Scientist: The target is a cupin type-1 domain-containing protein from leotiomyceta.

Target sequence: MASTEMTTIAPPEQYVLPATKYCPNSEMPVLIYRNVLPHPRSEKTVQEWIEKNGWFRAGIVWPAVYRRHFHPNVHECYAVLSGSSEVLMGVGKLDDAATPNSKASSQLGLLLTLREGDVIIHPAGTGHSNISDEGRYRYLSFFPEGSPKWISENGDKPLEDYGEMWEQIKNVPMPQDPVTGGKGHLTRAWKGGSGDD

Starting nanobody, numbered sequentially along the chain: QVQLVESGGGLVQAGGSLRLSCAASGRGFVIENVGWFRQAPGKERDIVAAIDIDLPEQYYADSVKGRFTISRDNAKNTVYLQMNSLKPEDTAVYYCNASFLDPVTGRGYFSWGQGTQVTVSS

In silico complex, binder last:
């Protein structure tokens, strides 16, 4: 059941990313809540705010991380503490990817900007990496409680060379919404808009 | 519970070198991601260098590129920061921060060390 916070928080942006040769991505959309983090946007405040909603912090305070990667076995969210970054979504290491200077329509991936106060949630299998760092971009990473040890893949071999990656992605459990708690905008978006519980 | 202990700090002349160590203790845990951070007097704590557990790629702040090298020794469960060509601007308390998983629960943990002082005299 959606919380009172869900009814007062704008729905997140949603982006569905098609699979590439080197990156599976997901049928579930990437979600971005804009400027939702409480003040002060410190490590402690933001960690506590996300962790109350059934996620746990699993990383250090990261700067921009330029390595393209994805996790086939866990969902992940980032909470941006400071600065901004252009992020490249939905591609693996060997994909011919879009860049800020690119004009070719054949290049893959989606360029997005993340800013202080944003929360991005990427489902299992979603390629992600930073391509810029403006104003000391810093973020925390979180996985849903109960997640297994994450697998990290770079997209350095064709998807057909992986075993049951699609089944792994499909079987990752539905988490709580890290922003609203409970069954929030995340649940609605990841069930294909059906509203099913 | 994992504890991180930094060592290797001290007083050094400009142009000199120091090697910081960060040793992790705790049964059944392996450092996944690790960073060295520093806090100069009156400044916020900020990242200096980091190493990704899954790949050999390493991050360095622009102010230390070419002078500092992060490395790890998996046999000793220890991470190092080799600091060369030190400048007075590198004076700070240096902290190790690392993340890891509890293999039983799957819950992630992180820890900060207590810090080690580096002072670079001009």
């Amino acid at each position: 059941m959606a919380s009172t916070e869900m009814t007062t928080i704008a729905p997140p942006e949603q982006y569905v990313l098609p699979a590439t040769k080197y990156c599976p991505n997901s049928e579930m959309p990437v979600l971005i809540y804009r400027n939702v983090l409480p003040h002060p946007r410190s490590e402690k405040t933001v960690q506590e705010w996300i962790e109350k909603n059934g996620w746990f912090r699993a990383g250090i305070v990261w700067p921009a991380v330029y390595r393209r990667h994805f996790h086939p076995n866990v969902h992940e969210c980032y909470a941006v503490l400071s600065g901004s970054s252009e992020v490249l979504m939905g591609v693996g290491k060997l994909d011919d990817a879009a860049t800020p200077n690119s004009k070719a329509s054949s290049q893959l991936g989606l360029l997005l900007t993340l800013r202080e106060g944003d929360v991005i949630i990427h489902p299992a299998g979603t390629g992600h990496s930073n391509i810029s760092d403006e104003g000391r971009y810093r973020y925390l990473s979180f996985f849903p409680e109960g997640s297994p040890k994450w697998i990290s893949e770079n997209g350095d071999k064709p998807l057909e060379d992986y075993g049951e990656m699609w089944e792994q992605i499909k079987n990752v459990p539905m988490p709580q919404d890290p922003v609203t708690g409970g069954k929030g905008h995340l649940t609605r978006a990841w069930k294909g808009g059906s509203g099913d519980d | 519970q994992v504890q991180l202990v930094e060592s290797g700090g001290g007083l050094v002349q400009a142009g000199g070198s120091l090697r910081l160590s960060c040793a992790a203790s705790g049964r059944g845990f392996v450092i996944e991601n690790v960073g060295w951070f520093r806090q100069a007097p009156g400044k916020e704590r900020d990242i200096v260098a980091a190493i990704d557990i899954d790949l050999p790629e390493q991050y360095y702040a622009d102010s230390v590129k070419g002078r500092f090298t992060i490395s790890r020794d998996n046999a000793k469960n220890t991470v190092y920061l080799q600091m060369n060509s030190l400048k007075p601007e590198d004076t700070a308390v240096y902290y190790c921060n690392a993340s890891f998983l509890d293999p039983v629960t799957g819950r992630g943990y992180f820890s900060w060390g207590q810090g080690t002082q580096v002072t670079v005299s001009s």

All structures here, and every gain, loss or neutral effect, are computed rather than measured.

The first design changes the binder's CDR3, where the original residues have no reliably placed contacts. What does N97→L + Y109→R do to the predicted strength of the complex?

Colleague: It weakens it. The binder still has no dependable position on the target, so contacts cannot explain the decline. The starting sequence remains our template, the best design so far.

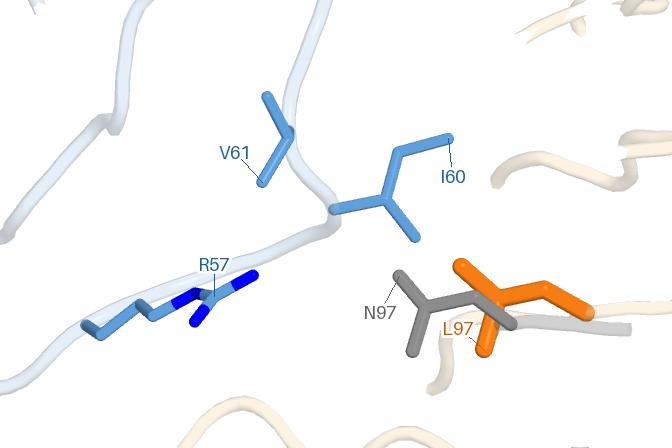
N97→L near target R57, I60 and V61, with the old side chain gray, the new one orange and target residues blue. Throughout, dashed lines are the polar contacts of just the one model drawn; the text goes by what most predictions agree on, which may be fewer bonds.

Scientist: Binder E32, in CDR1, also lacks a clear partner. Tell me whether E32→M affects binding.

Colleague: It seems to: predicted binding improves, and this becomes the template. The binder now docks convincingly, with M32 against target K149 and W150. An uncharged side chain probably suits the tryptophan's surroundings better than a carboxylate, which is costly to strip of water.

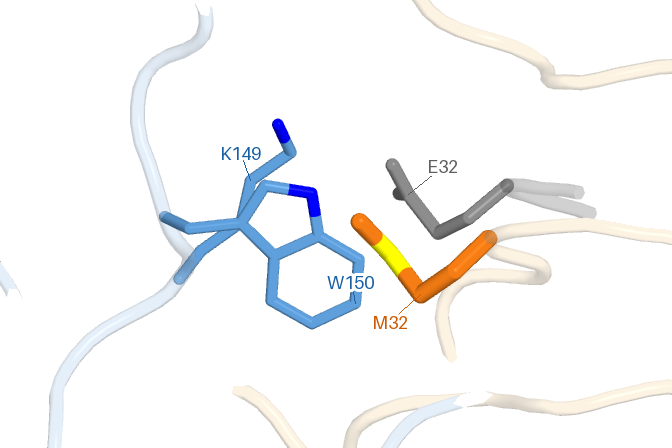
E32→M with target K149 and W150.

Scientist: In CDR2, D54 forms a salt bridge with target K149. Would D54→W hurt the modelled grip?

Colleague: Yes, it is predicted to weaken binding, so D54 stays. The tryptophan lies against target K149, W150 and S152, but the charge pair is gone and binder M32 loses touch with K149. The large ring may disturb a spot better served by a small polar group.

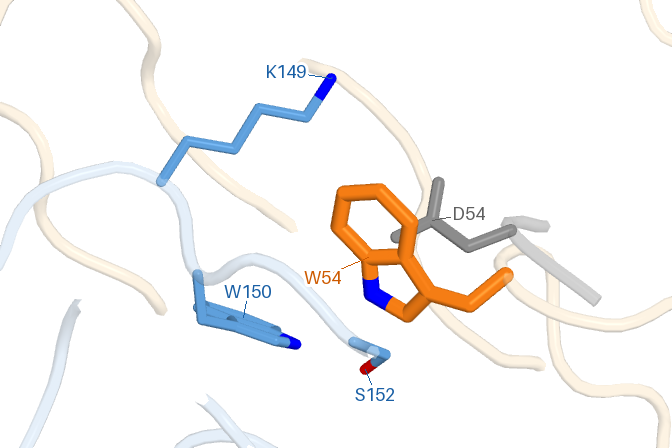
D54→W with target K149, W150 and S152.

Scientist: L101, in CDR3, leans on the same target lysine. Is L101→W expected to increase affinity?

Colleague: Yes, an increase is expected, and we keep it. W101 spreads over target P148, K149 and W150, and that broader nonpolar contact is the likely benefit. The surroundings shift too: binder D54 trades its salt bridge for a hydrogen bond to the backbone of target S152, and binder N33 loses its bond to the backbone of target I60.

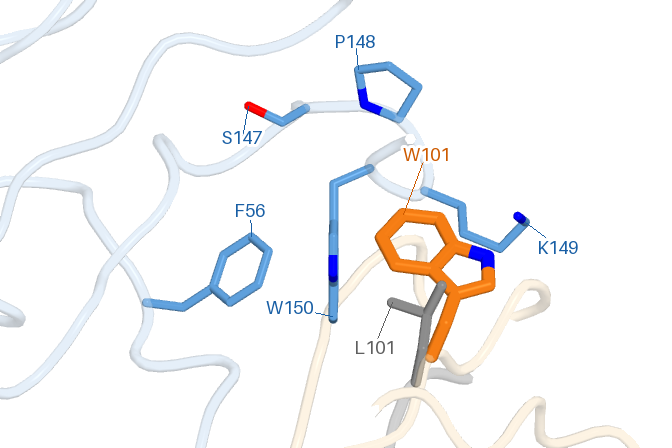
L101→W with target F56, P148, K149 and W150.

Scientist: In CDR2, A50 touches target W62 and Y59 rests on target P63. Identify the impact of A50→L + Y59→R.

Colleague: Predicted binding strength drops sharply, and the binder no longer settles into a credible position. Added bulk or a positive charge could be responsible, but this pair cannot tell us which. Both are discarded.

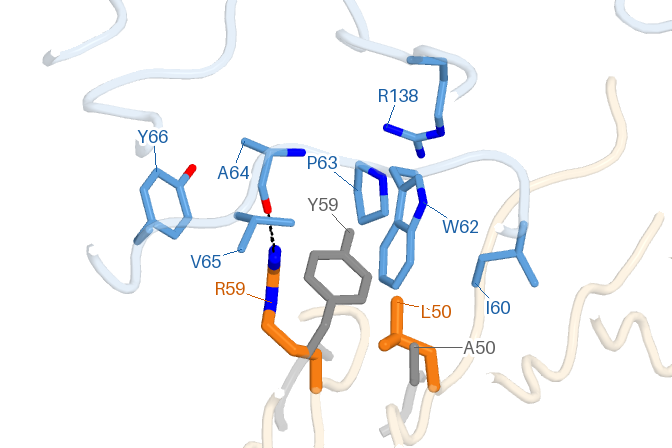
A50→L + Y59→R near target W62, P63 and R138.

Scientist: R107, in CDR3, lies against target E145 and forms a salt bridge with it. What does R107→F do to the complex?

Colleague: Nothing notable to its predicted strength. Phenylalanine still meets E145 without any charge pairing, which suggests that this bridge contributes little. The template keeps arginine.

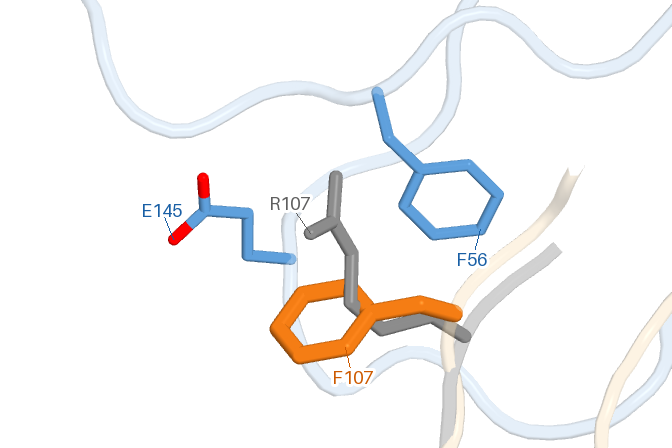
R107→F with target F56 and E145.

Scientist: Back to Y59 in CDR2, on target P63. Tell me whether Y59→A affects binding.

Colleague: It doesn't appear to in the prediction. Alanine leaves P63 and only grazes target R67, so the ring seems dispensable. The template is unchanged.

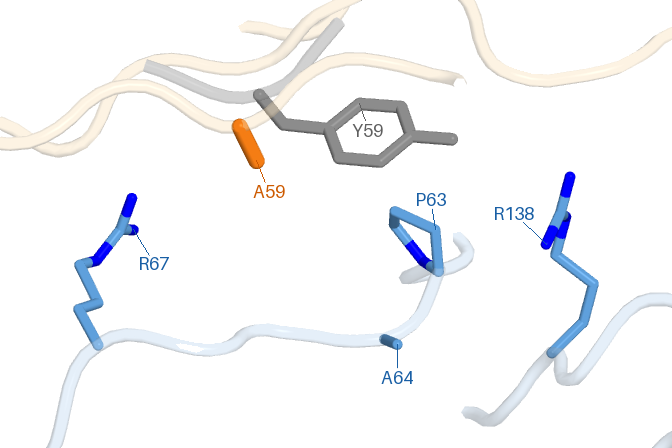
Y59→A with target P63 and R67.

Scientist: S99, in CDR3, sits against target A58 and G59 and hydrogen-bonds to the A58 backbone. Would S99→A hurt the modelled grip?

Colleague: No, it is predicted to improve it, and A99 joins the template. Alanine touches the same residues without the hydrogen bond. Meanwhile binder N33 regains its bond to the backbone of target I60, and framework residues F37 and D46 reach target V61 and R136. A plain methyl group may let the binder seat more snugly.

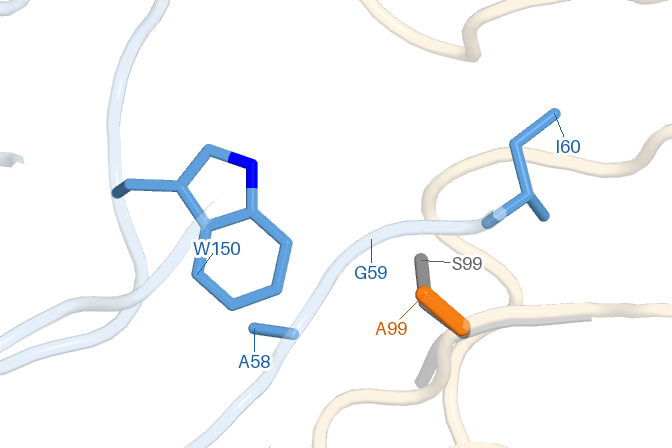
S99→A with target A58, G59 and I60.

Scientist: F110, also in CDR3, contacts target Q47 and R57. Is F110→I expected to increase affinity?

Colleague: Yes, a gain is expected, so it is carried forward. Isoleucine keeps R57 and exchanges Q47 for G59, although binder D54 loses its bond to target S152. The compact, branched side chain plausibly fits this stretch better than a flat ring.

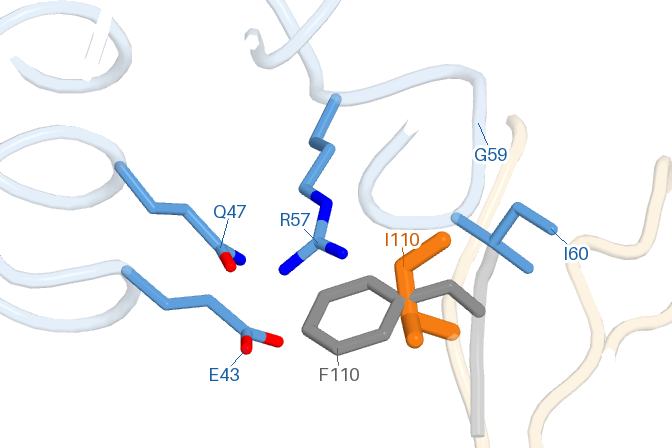
F110→I with target Q47, R57 and G59.

Scientist: V34, in CDR1, only brushes target I60. Identify the impact of V34→L.

Colleague: Predicted binding strength is unaffected. Leucine hardly reaches I60 either, so the extra carbon seems to find nothing useful. Binder D54 recovers its bond to target S152, without evident benefit. Valine stays.

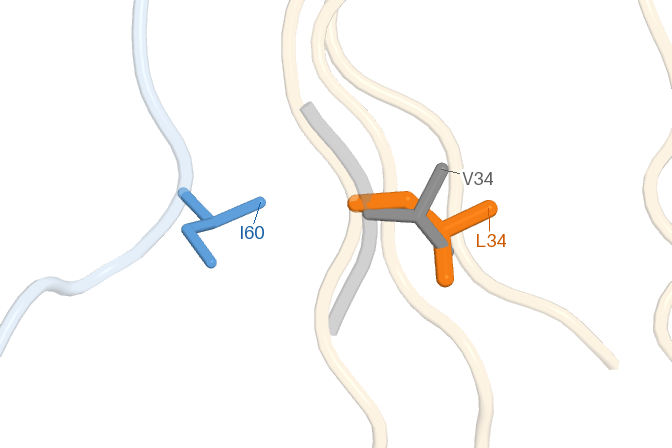
V34→L with target I60.

Scientist: In the present template, R107 of CDR3 rests on target F56. What does R107→Y do to the complex?

Colleague: Its computed strength hardly moves. Tyrosine lies against target E145, as phenylalanine did, while binder M32 shifts from target K149 toward A58 and F143. Position 107 appears tolerant, and arginine remains.

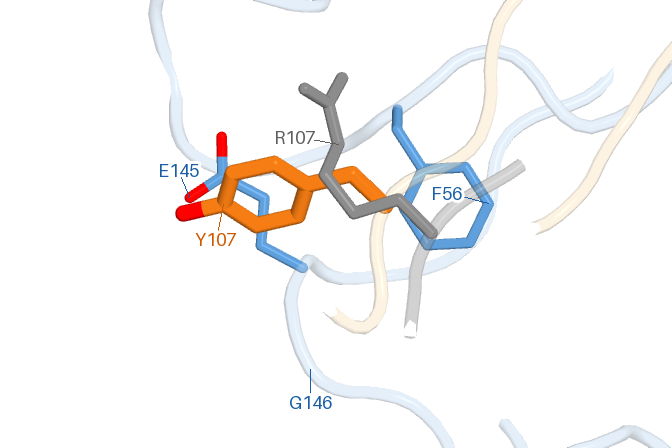
R107→Y with target F56 and E145.

Scientist: In CDR2, A50 touches target W62, and L55 touches target R67 and S152. Tell me whether A50→L + L55→Q affects binding.

Colleague: Predicted binding looks much the same, so neither is kept. L50 reaches target P63 as well as W62, and Q55 adds a hydrogen bond to R67, perhaps offset by packing lost elsewhere. Since leucine can fit at 50, Y59→R becomes the likelier cause of the earlier collapse, though it is never tried alone and the template has changed.

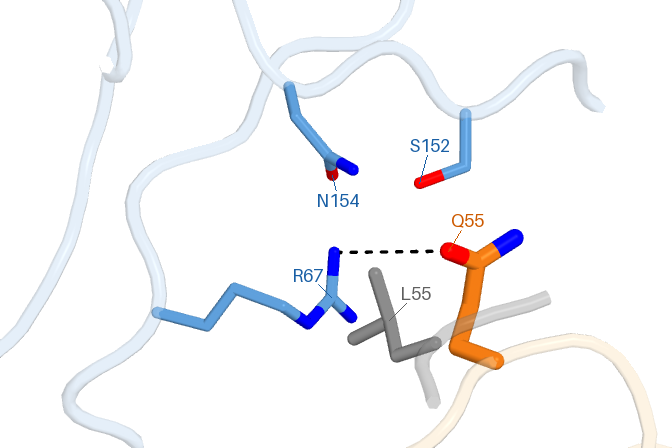
L55→Q with target R67, S152 and N154.

Scientist: Y59 in CDR2 sits on target P63, and G106 in CDR3 skims target S147. Would Y59→F + G106→N hurt the modelled grip?

Colleague: No, binding is predicted to hold steady. Phenylalanine preserves the P63 contact, so the hydroxyl seems unnecessary, and N106 makes only glancing contact with target F56, G146 and S147. A salt bridge appears between binder E57 and target R67, but the template stays as it is.

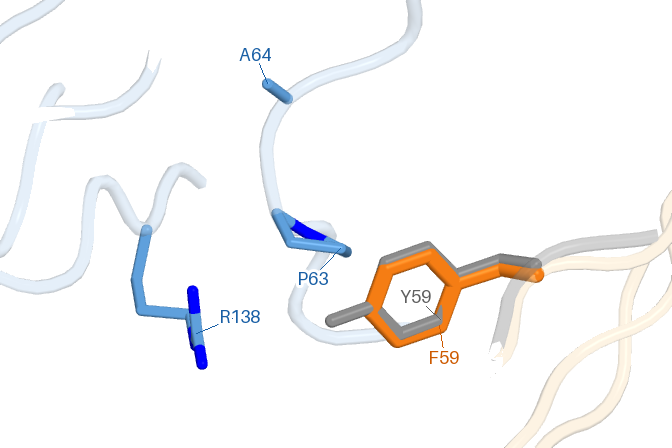
Y59→F with target P63, A64 and R138.

Scientist: In CDR1, M32 lies on target K149 and W150, while N33 touches target W62 and bonds to the I60 backbone. Is M32→N + N33→D expected to increase affinity?

Colleague: Yes, an increase is expected, and both enter the template. N32 stays against W150 and hydrogen-bonds to the backbone of target A58. D33 retains the I60 bond, nestles against target G59, I60 and W62, and adds a hydrogen bond to W62. CDR2 also gains bonds from its backbone to target R67 and N154. Short polar side chains probably match the exposed polar groups here, but neither replacement can be credited alone.

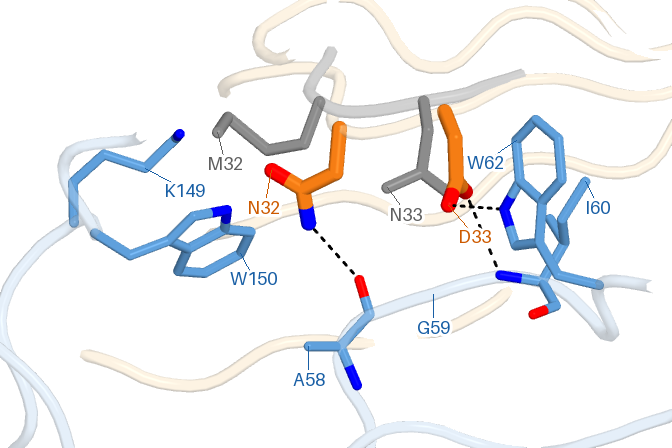
M32→N + N33→D with target A58, I60, W62 and W150.

Scientist: G108, in CDR3, makes only faint contact with target F56 and R57. Identify the impact of G108→A.

Colleague: Computed binding strength is essentially unchanged. The new methyl group settles against target F56 and A58, and binder N32 gains a bond to target K149, while binder V30 loses contact with that lysine. These changes may cancel. Glycine is retained.

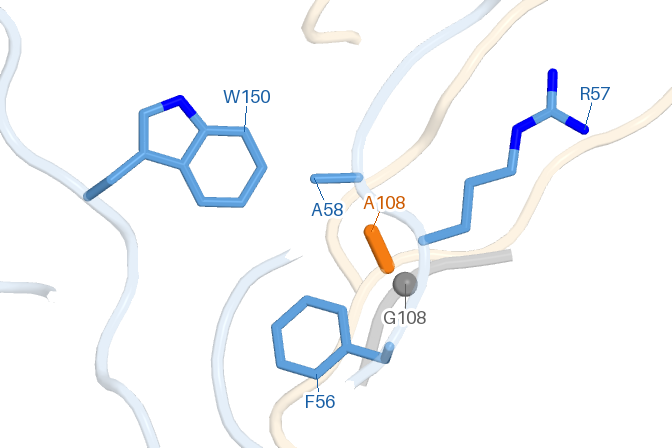
G108→A with target F56, R57 and A58.

Scientist: V30, in CDR1, rests on target K149, and G108 still just skirts F56 and R57. What does V30→I + G108→A do to the complex?

Colleague: Nothing notable is predicted. A108 again meets target F56 and A58, and I30 scarcely reaches K149. The result resembles G108→A alone, so the larger residue at 30 seems to add nothing. Neither is adopted.

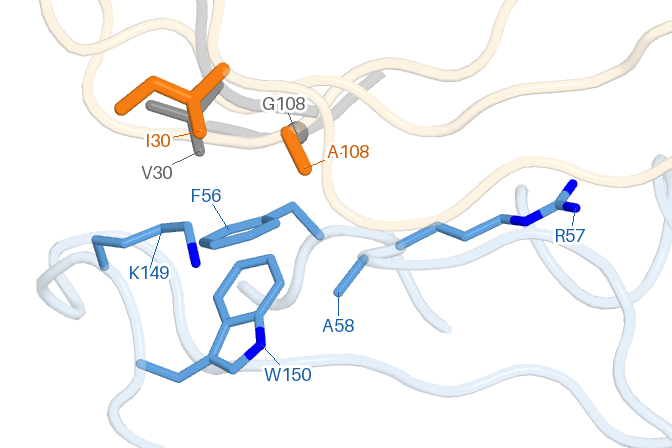
V30→I + G108→A with target F56, A58 and K149.

Scientist: D33, in CDR1, sits against target G59, I60 and W62, hydrogen-bonding to W62 and the I60 backbone. Tell me whether D33→Y affects binding.

Colleague: It seems to: predicted binding weakens, so aspartate stays. Tyrosine still touches G59 and W62 and bonds to target W150, but both original hydrogen bonds disappear. Binder A50 and D52 also lose contact with W62. The ring is probably too large for a site that accommodates asparagine or aspartate.

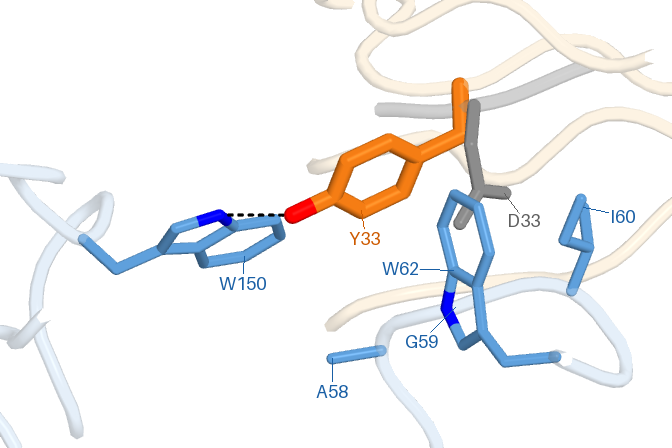
D33→Y with target G59, I60, W62 and W150.

Scientist: Which design is best overall?

Colleague: The one carrying E32→N + N33→D + S99→A + L101→W + F110→I. It is predicted to bind far better than the start, with a confidently modelled interface.

Final sequence: QVQLVESGGGLVQAGGSLRLSCAASGRGFVINDVGWFRQAPGKERDIVAAIDIDLPEQYYADSVKGRFTISRDNAKNTVYLQMNSLKPEDTAVYYCNAAFWDPVTGRGYISWGQGTQVTVSS

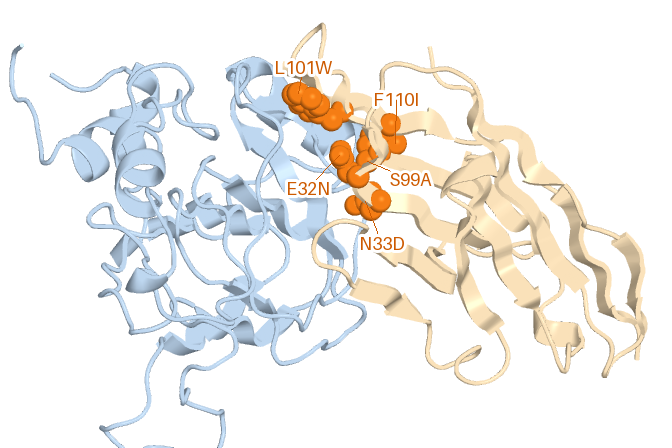
The whole final complex, with the target pale blue, the binder pale orange and side chains that differ from the start as orange spheres.

Scientist: What does this target want from a binder?

Colleague: The predictions favor covering the target's F56 to R67 stretch together with its P148 to W150 loop. In CDR1, they favor short polar residues at 32 and 33 that bond to the A58 and I60 backbone and lie against W150 and W62. In CDR3, they favor a small nonpolar residue at 99 against G59, a large aromatic at 101 across F56 and that loop, and a branched aliphatic at 110 beside R57.

Around this core, binder D54 pairs with target K149, E57 with target R67, and framework D46 with target R136 and R138, though of these acids only D54 is probed. Binder positions 34, 107 and 108 tolerate the replacements tried without predicted gain, and 59 accepts alanine or phenylalanine. The predictions argue against bulky aromatics at 33 and 54, glutamate at 32 and, less certainly, arginine at 59. Throughout, they seem to reward a close fit more than added contacts alone.